Nanobody mutations against an HTH merR-type domain-containing protein

Target, from unclassified Candidatus Pelagibacter: MNKKKKAFKTVGEVCQILGLIDNTTGRNKTYLLRFWEKKFKQAKCSVVYNGRRYYSDDNIKVLHTIKSLLNDEGLTLNKVKMLLNEKKTKTEVDSKNDKYINHEQLKKIKKIISEIKNIL

Starting nanobody: QVKLEESGGGSVQAGGSLRLSCAASGHIFGFFYMGWFRQVPGKEREGVARINLFLGTTWYADSVRDRFTISQDNAKNTVYLQMNSLKLEDTAIYYCTLSNTGNLTNGSGYLVWGQGTQVTVSS

Modelled complex:
């Protein structure tokens, strides 16, 4: 039987995997994971054991997507929330708030959101 | 441990094209970014292009936007940098990188560098 605890990741391990690390101190930005959990229902862990959160590979894929949409693509919290909650693969975006997203980026984002819908 | 093997560098006249390749060996998941930095001797390294291996989204430095295209072949664990309309200022050593951060200059996360490949653009 697999070691269940080693198959899941702790908050600190998730921060390392996602590169959520303070450049000045080298410490894990664990507060970001808690903040995202509050803002996005999809940013959850799979198991809580003795007050500690444990994340599956699917949980981490969702967190990586959130991080990338916010940090790499420059989307607002509200836009990311809308994209994650959208029931269909085609995503409509507010053109005023998304003027920095080109057509090619938007197509890639819609495809990727569609691919992770099954784990959301 | 992941290793990066770069290829495709060389000499070309201004206006020409080159295609760089970077093959990653070892265990890679779609939670990483791959891309290129370049360095002119005596100057700081600068980011050129980056791709999110999971999402497929890309980033380019302003100086190369619309001339360079980064792409991936997940079946071969390989990324490519298609460099078109090359200019004298593109002459540099190009380093493939793999990182778990999007800024590629941040040393506080996981970061792997290739050995570098020379690109020389002549008039």
């Amino acid at each position: 039987m697999n070691k269940k605890k080693k198959a899941f990741k702790t908050v600190g391990e998730v921060c390392q995997i996602l590169g959520l690390i303070d450049n000045t101190t080298g410490r894990n930005k664990t507060y970001l994971l808690r903040f995202w959990e509050k803002k996005f229902k999809q940013a959850k862990c799979s198991v809580v054991y003795n007050g500690r959160r444990y994340y599956s590979d699917d949980n981490i894929k969702v967190l990586h997507t959130i991080k990338s949409l916010l940090n790499d693509e420059g989307l607002t919290l509200n836009k990311v929330k809308m994209l994650l909650n959208e029931k269909k693969t085609k995503t409509e975006v507010d053109s005023k708030n998304d003027k920095y997203i080109n057509h090619e980026q938007l197509k890639k984002i819609k495809k990727i959101i569609s691919e992770i819908k099954n784990i959301l | 441990q992941v290793k990066l093997e770069e290829s495709g560098g060389g000499s070309v006249q201004a206006g020409g094209s080159l295609r760089l390749s970077c093959a990653a060996s070892g265990h890679i998941f779609g939670f990483f970014y791959m891309g290129w930095f370049r360095q002119v001797p005596g100057k700081e390294r600068e980011g050129v292009a980056r791709i999110n291996l999971f999402l497929g989204t890309t980033w380019y430095a302003d100086s190369v936007r619309d001339r360079f295209t980064i792409s991936q072949d997940n079946a071969k664990n390989t990324v490519y940098l298609q460099m078109n309309s090359l200019k004298l200022e593109d002459t540099a050593i190009y380093y493939c990188t793999l990182s778990n951060t999007g800024n590629l200059t941040n040393g506080s996360g996981y970061l792997v560098w290739g050995q570098g490949t020379q690109v020389t653009v002549s008039s």

The site is mostly helical, with nonpolar target residues such as I17, I60 and I112 alongside polar H64, S68 and D72, and a loop carrying G19 and N23. Numbering runs sequentially along each chain. All structures and binding effects here come from computation, not experiment. Each variant is compared with the parent sequence, the best design so far.

Variant 1. Does F54→Y in CDR2 improve predicted complementarity with the target? Result: Yes, modelled binding improves, and this becomes the parent sequence. The ring still rests against target K61 and H64, and now meets I112 in place of I116. The added hydroxyl shows no hydrogen bond, so the source of the gain is unclear.

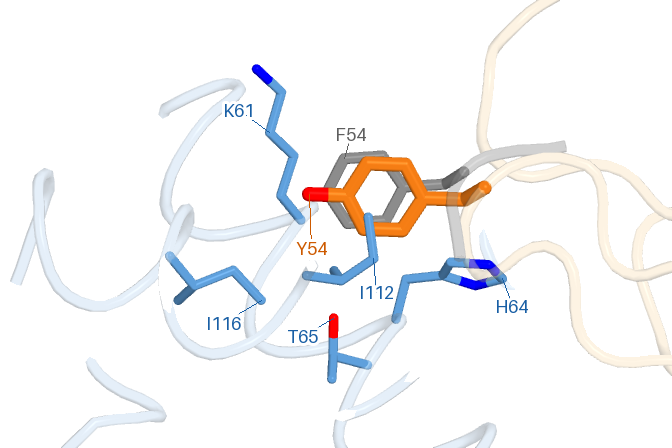
F54→Y near target K61, H64, I112 and I116, with the old side chain gray, the new one orange and target residues blue. Dashes in these pictures mark polar contacts in a single prediction; a bond that most other predictions lack is treated as absent in the text.

Variant 2. Does Y33→N in CDR1 weaken or strengthen predicted binding? Result: It weakens it greatly. Tyrosine lies against target H64 and D72 and hydrogen-bonds to S68 and D72. Asparagine keeps no stable contact, and the nanobody docks differently. The short amide probably lacks the necessary reach and surface.

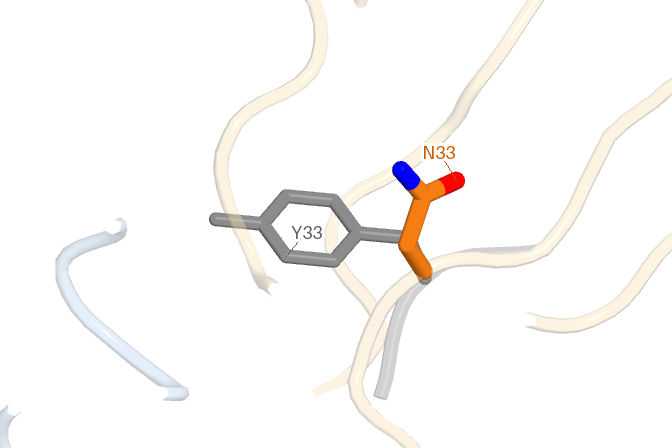
Close-up of Y33→N, with the two binder models overlaid.

Variant 3. Would L55→V in CDR2 make the binder better? Result: Probably not; it looks far worse. Leucine nestles against target S68 and I112, whereas the valine variant cannot be placed reliably. Valine is also hydrophobic but may be too short to fill the space.

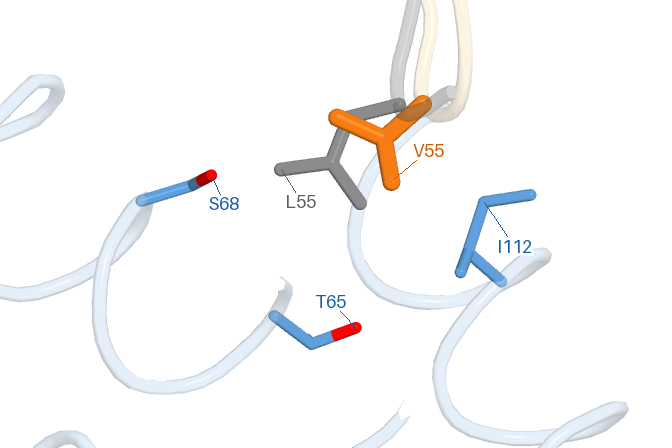
L55→V overlaid on the parent complex, near target T65, S68 and I112.

Variant 4. If L55→D were the only difference from the parent sequence, would predicted binding remain the same? Result: No, it would drop sharply. No dependable binding arrangement emerges. Putting a charge where leucine covers target I112 is likely to be costly.

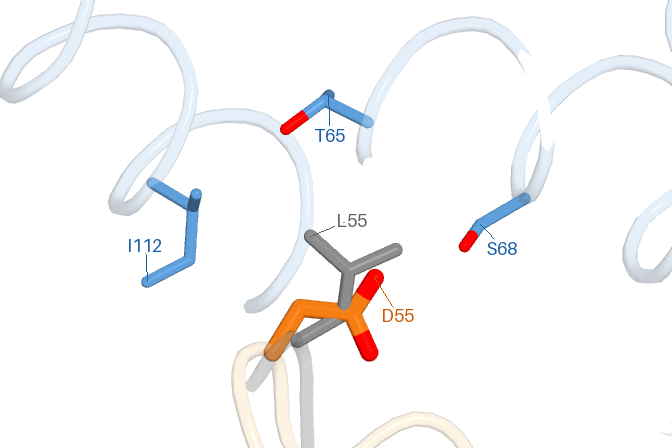
L55→D overlaid on the parent complex, beside target T65, S68 and I112.

Variant 5. What is the predicted effect of F31→Y in CDR1? Result: Negative. Phenylalanine sits against target I17, I60, K61 and H64, but tyrosine holds none of them, perhaps because its hydroxyl suits this largely nonpolar patch poorly. The nanobody shifts, bringing its F29 onto target D57 and I60 and its F32 onto I17, while its N100 loses a backbone hydrogen bond to target K67.

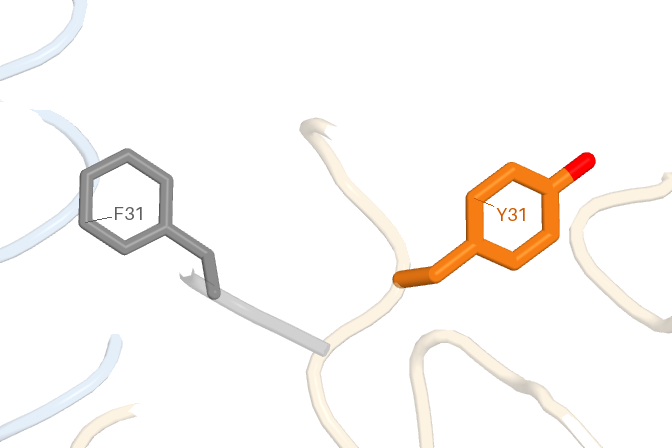
Close-up of F31→Y, with the two binder models overlaid.

Variant 6. I need a binder at least as good as the parent sequence. Does N100→K in CDR3 clear that bar? Result: No, it is predicted to fall far short. Asparagine hydrogen-bonds to the backbone of target Q16, and its own backbone bonds to K67. With lysine, the docking is uncertain. A long, charged chain probably cannot reproduce the compact amide's geometry.

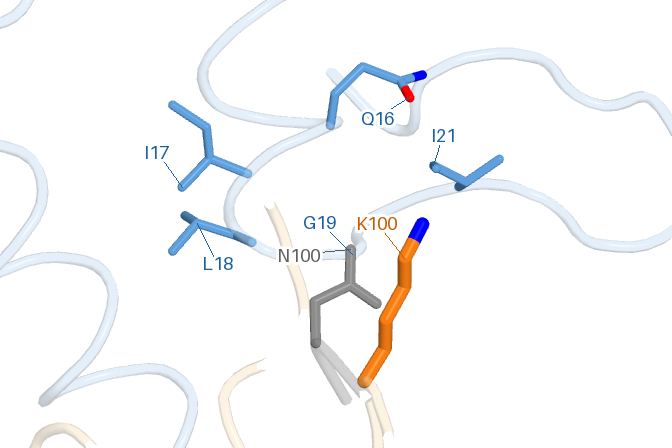
N100→K near target Q16, I17, L18, G19 and I21.

Variant 7. Does T58→I in CDR2 improve the modelled fit to the target? Result: No, predicted binding worsens greatly. The backbone of T58 hydrogen-bonds to target Q105, while I58 has no lasting contact and the nanobody sits differently. Since the lost bond comes from the backbone, the side chain may act indirectly, through loop shape.

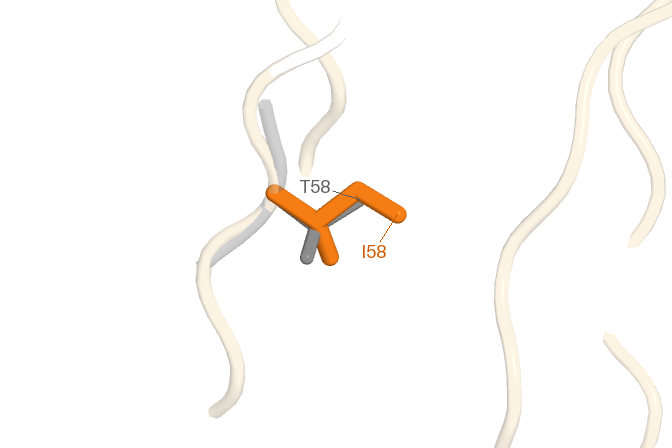
Close-up of T58→I, with the two binder models overlaid.

Variant 8. Is L55→Y expected to weaken or strengthen binding? Result: It weakens it severely. Leucine's fit against target S68 and I112 gives way to an unresolved binding mode. The ring may be too bulky, which, together with valine, suggests a narrow size preference.

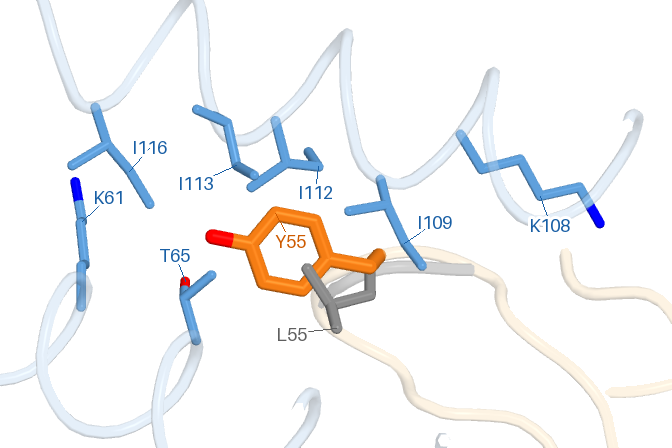
L55→Y overlaid on the parent complex, near target T65, K108, I109 and I112.

Variant 9. Would G107→D in CDR3 make the binder better? Result: Probably not; it looks much worse. Both residues only graze target N23, so the contacts do not explain the loss. The loop may need glycine's flexibility.

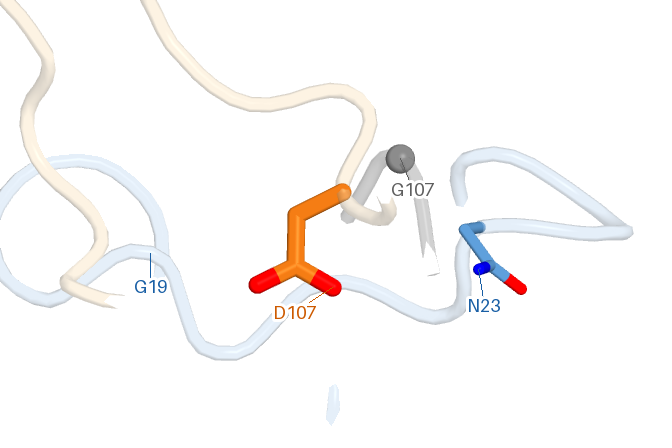
G107→D beside target G19 and N23.

Variant 10. If Y54→S were the only change, would modelled binding remain the same? Result: No, it would decrease steeply. Tyrosine covers target K61, H64 and I112, but serine just brushes the last two. Keeping a hydroxyl is not enough, which suggests that the ring does most of the work.

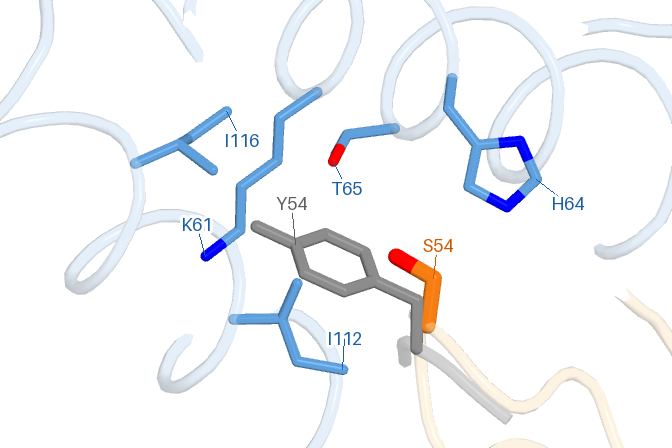
Y54→S near target K61, H64, T65, I112 and I116.

Variant 11. What is the computed effect of N52→D in CDR2? Result: Negative. Asparagine hydrogen-bonds to target S68 and D72, whereas aspartate bonds to H64 and may be repelled by D72. The nanobody slides: its F31 leaves target I17, I60 and K61, its F29 meets D57 and I60, and its F32 meets H64.

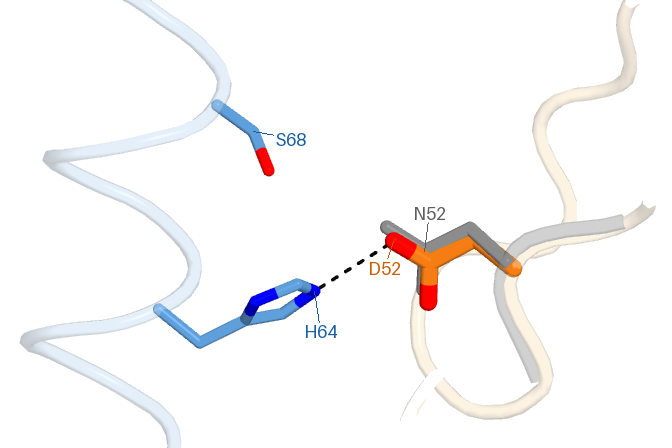
N52→D near target H64 and S68, with the two binder models overlaid.

Variant 12. Does L55→N clear the bar set by the parent sequence? Result: No, it falls well short in the prediction. Leucine's contacts with target S68 and I112 are replaced by no trustworthy arrangement. Asparagine is neutral and similarly branched, so charge alone seems not to explain the aspartate result; nonpolar surface probably matters too.

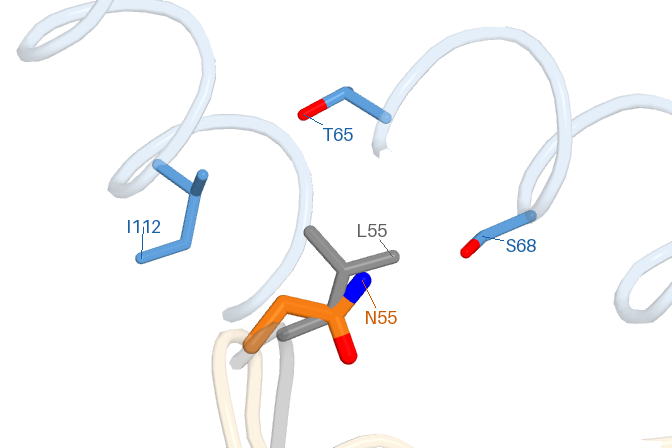
L55→N overlaid on the parent complex, near target T65, S68 and I112.

Variant 13. Does R50→Y in CDR2 improve predicted complementarity? Result: No, modelled binding is far worse. Arginine makes only glancing contact with target D72, yet the tyrosine variant finds no convincing placement. The positive charge may offset D72, or the side chain may support the loops; the contacts leave this open.

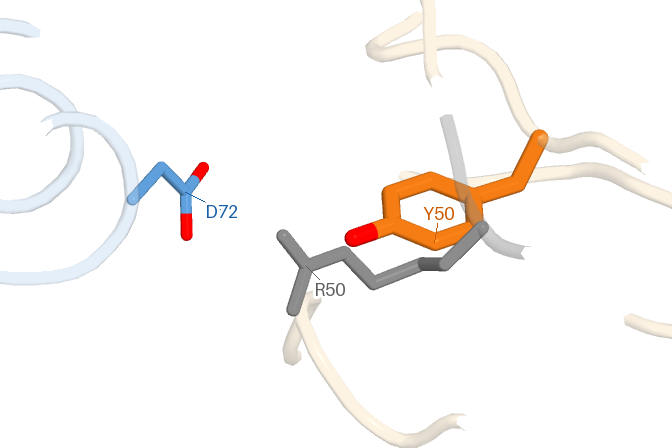
R50→Y beside target D72.

Variant 14. Does N52→S weaken or strengthen computed binding? Result: It weakens it greatly. The parent sequence has hydrogen bonds from this position to target S68 and D72, while the variant's position on the target is uncertain. Serine is polar but probably too short to substitute for the amide.

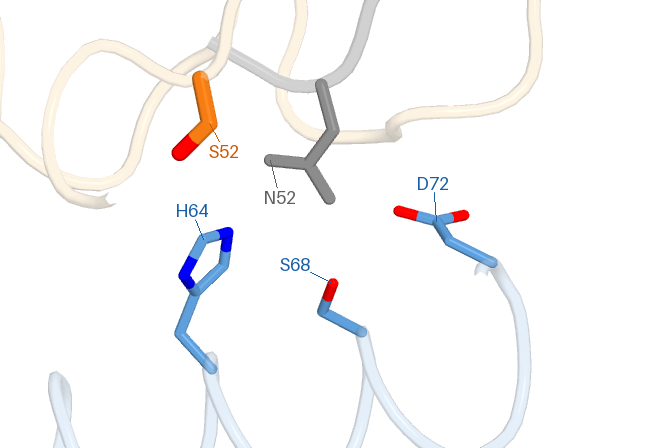
N52→S near target H64, S68 and D72.

Variant 15. Would F31→L make the binder better? Result: Probably, yes; predicted binding improves, and this becomes the parent sequence, with Y54 retained. Leucine keeps target I60 and H64 but gives up I17 and K61, so extra contact is not the explanation. A smaller nonpolar side chain may settle more easily here, consistent with the loss seen for the larger, more polar tyrosine.

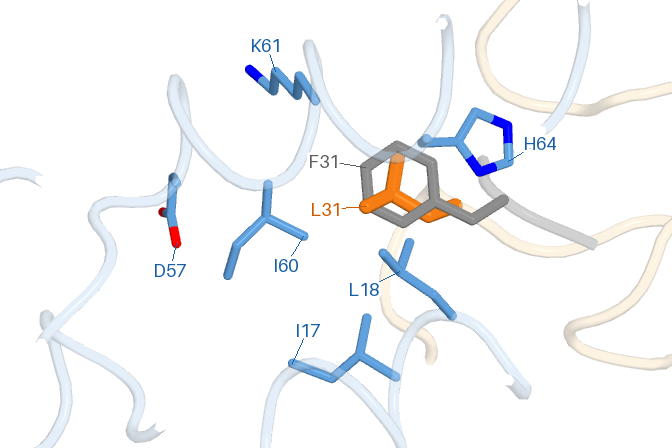
F31→L near target I17, I60, K61 and H64.

Variant 16. If N100→Y were the only difference from the parent sequence, would predicted binding hold steady? Result: No, it would fall sharply. N100 bonds to target Q16 and K67 as before, but the tyrosine variant yields no reliable complex. Like lysine, tyrosine may be too large to sit so close to the target backbone.

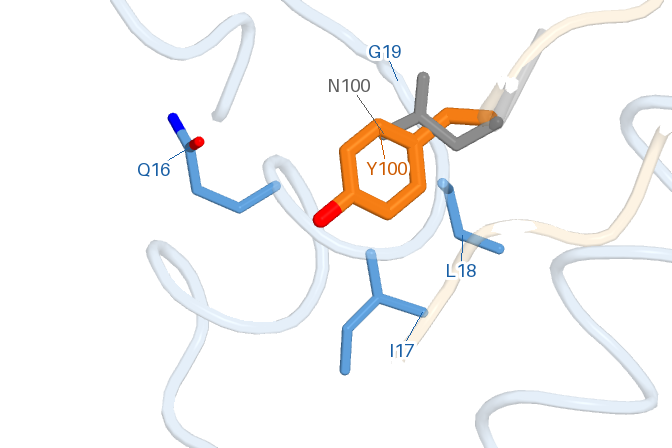
N100→Y overlaid on the parent complex, near target Q16, I17, L18 and G19.

Variant 17. What is the predicted effect of N52→D now that the parent sequence carries L31? Result: Strongly negative. Asparagine here hydrogen-bonds to target H64 and S68, and the aspartate variant cannot be docked with confidence. Losses in both backgrounds suggest a need for a neutral amide that can donate as well as accept hydrogen bonds.

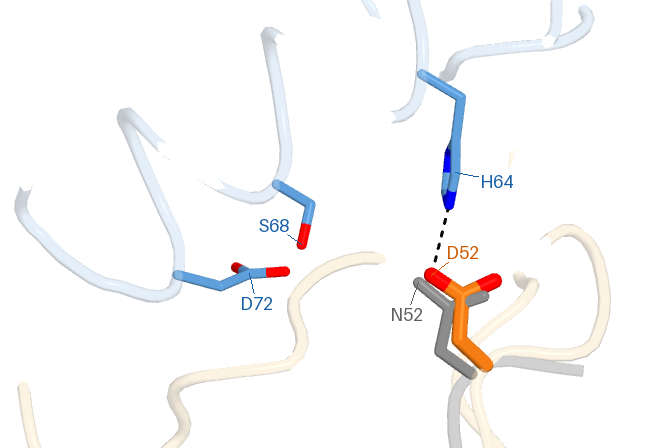
N52→D near target H64, S68 and D72.

Variant 18. Does Y33→H at least match the parent sequence? Result: No, it is expected to fall far short. Histidine still touches and hydrogen-bonds to target D72 but loses H64 and S68. As the nanobody shifts, its L31 leaves target I60 and H64 and its N52 loses the H64 bond. Binder F32 gains target H64 and binder Y54 gains T65 and I112, without making up the loss. The smaller ring apparently cannot span what tyrosine does.

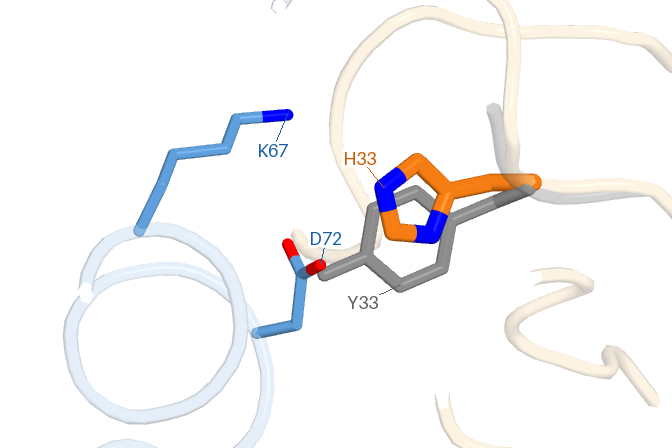
Y33→H near target K67 and D72, with the two binder models overlaid.

The best design carries F54→Y and F31→L. It is predicted to bind better than the starting nanobody, with a confidently modelled interface.

Final sequence: QVKLEESGGGSVQAGGSLRLSCAASGHIFGLFYMGWFRQVPGKEREGVARINLYLGTTWYADSVRDRFTISQDNAKNTVYLQMNSLKLEDTAIYYCTLSNTGNLTNGSGYLVWGQGTQVTVSS

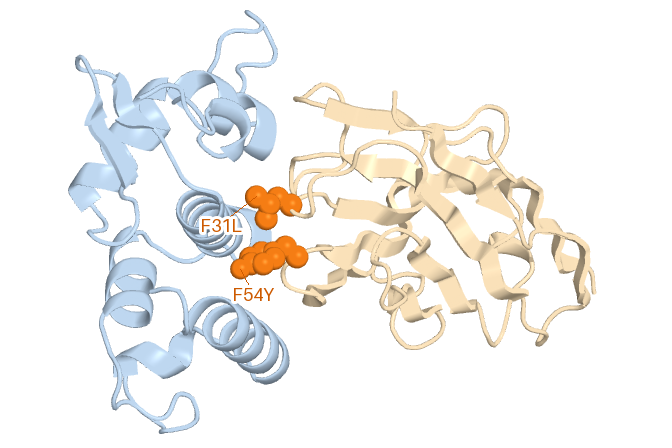
The final complex, with the target pale blue, the binder pale orange and side chains that differ from the start as orange spheres.

The predictions favor a binder that surrounds target H64 with well-sized side chains. On the binder, that means leucine at 31 against target I60, tyrosine at 54 against K61 and I116, and leucine at 55 against I112. They also favor precise polar contacts: binder Y33 to target S68 and D72, binder N52 to H64 and S68, and binder N100 to the Q16 backbone and K67. Binder R50, T58 and G107 appear worth keeping, although each is tested with only one replacement.

The changes to avoid, by these predictions, are smaller residues at 33, serine at 54, tyrosine at 31, aspartate or serine at 52, long or bulky residues at 100, and shorter, bulkier or polar substitutes for L55.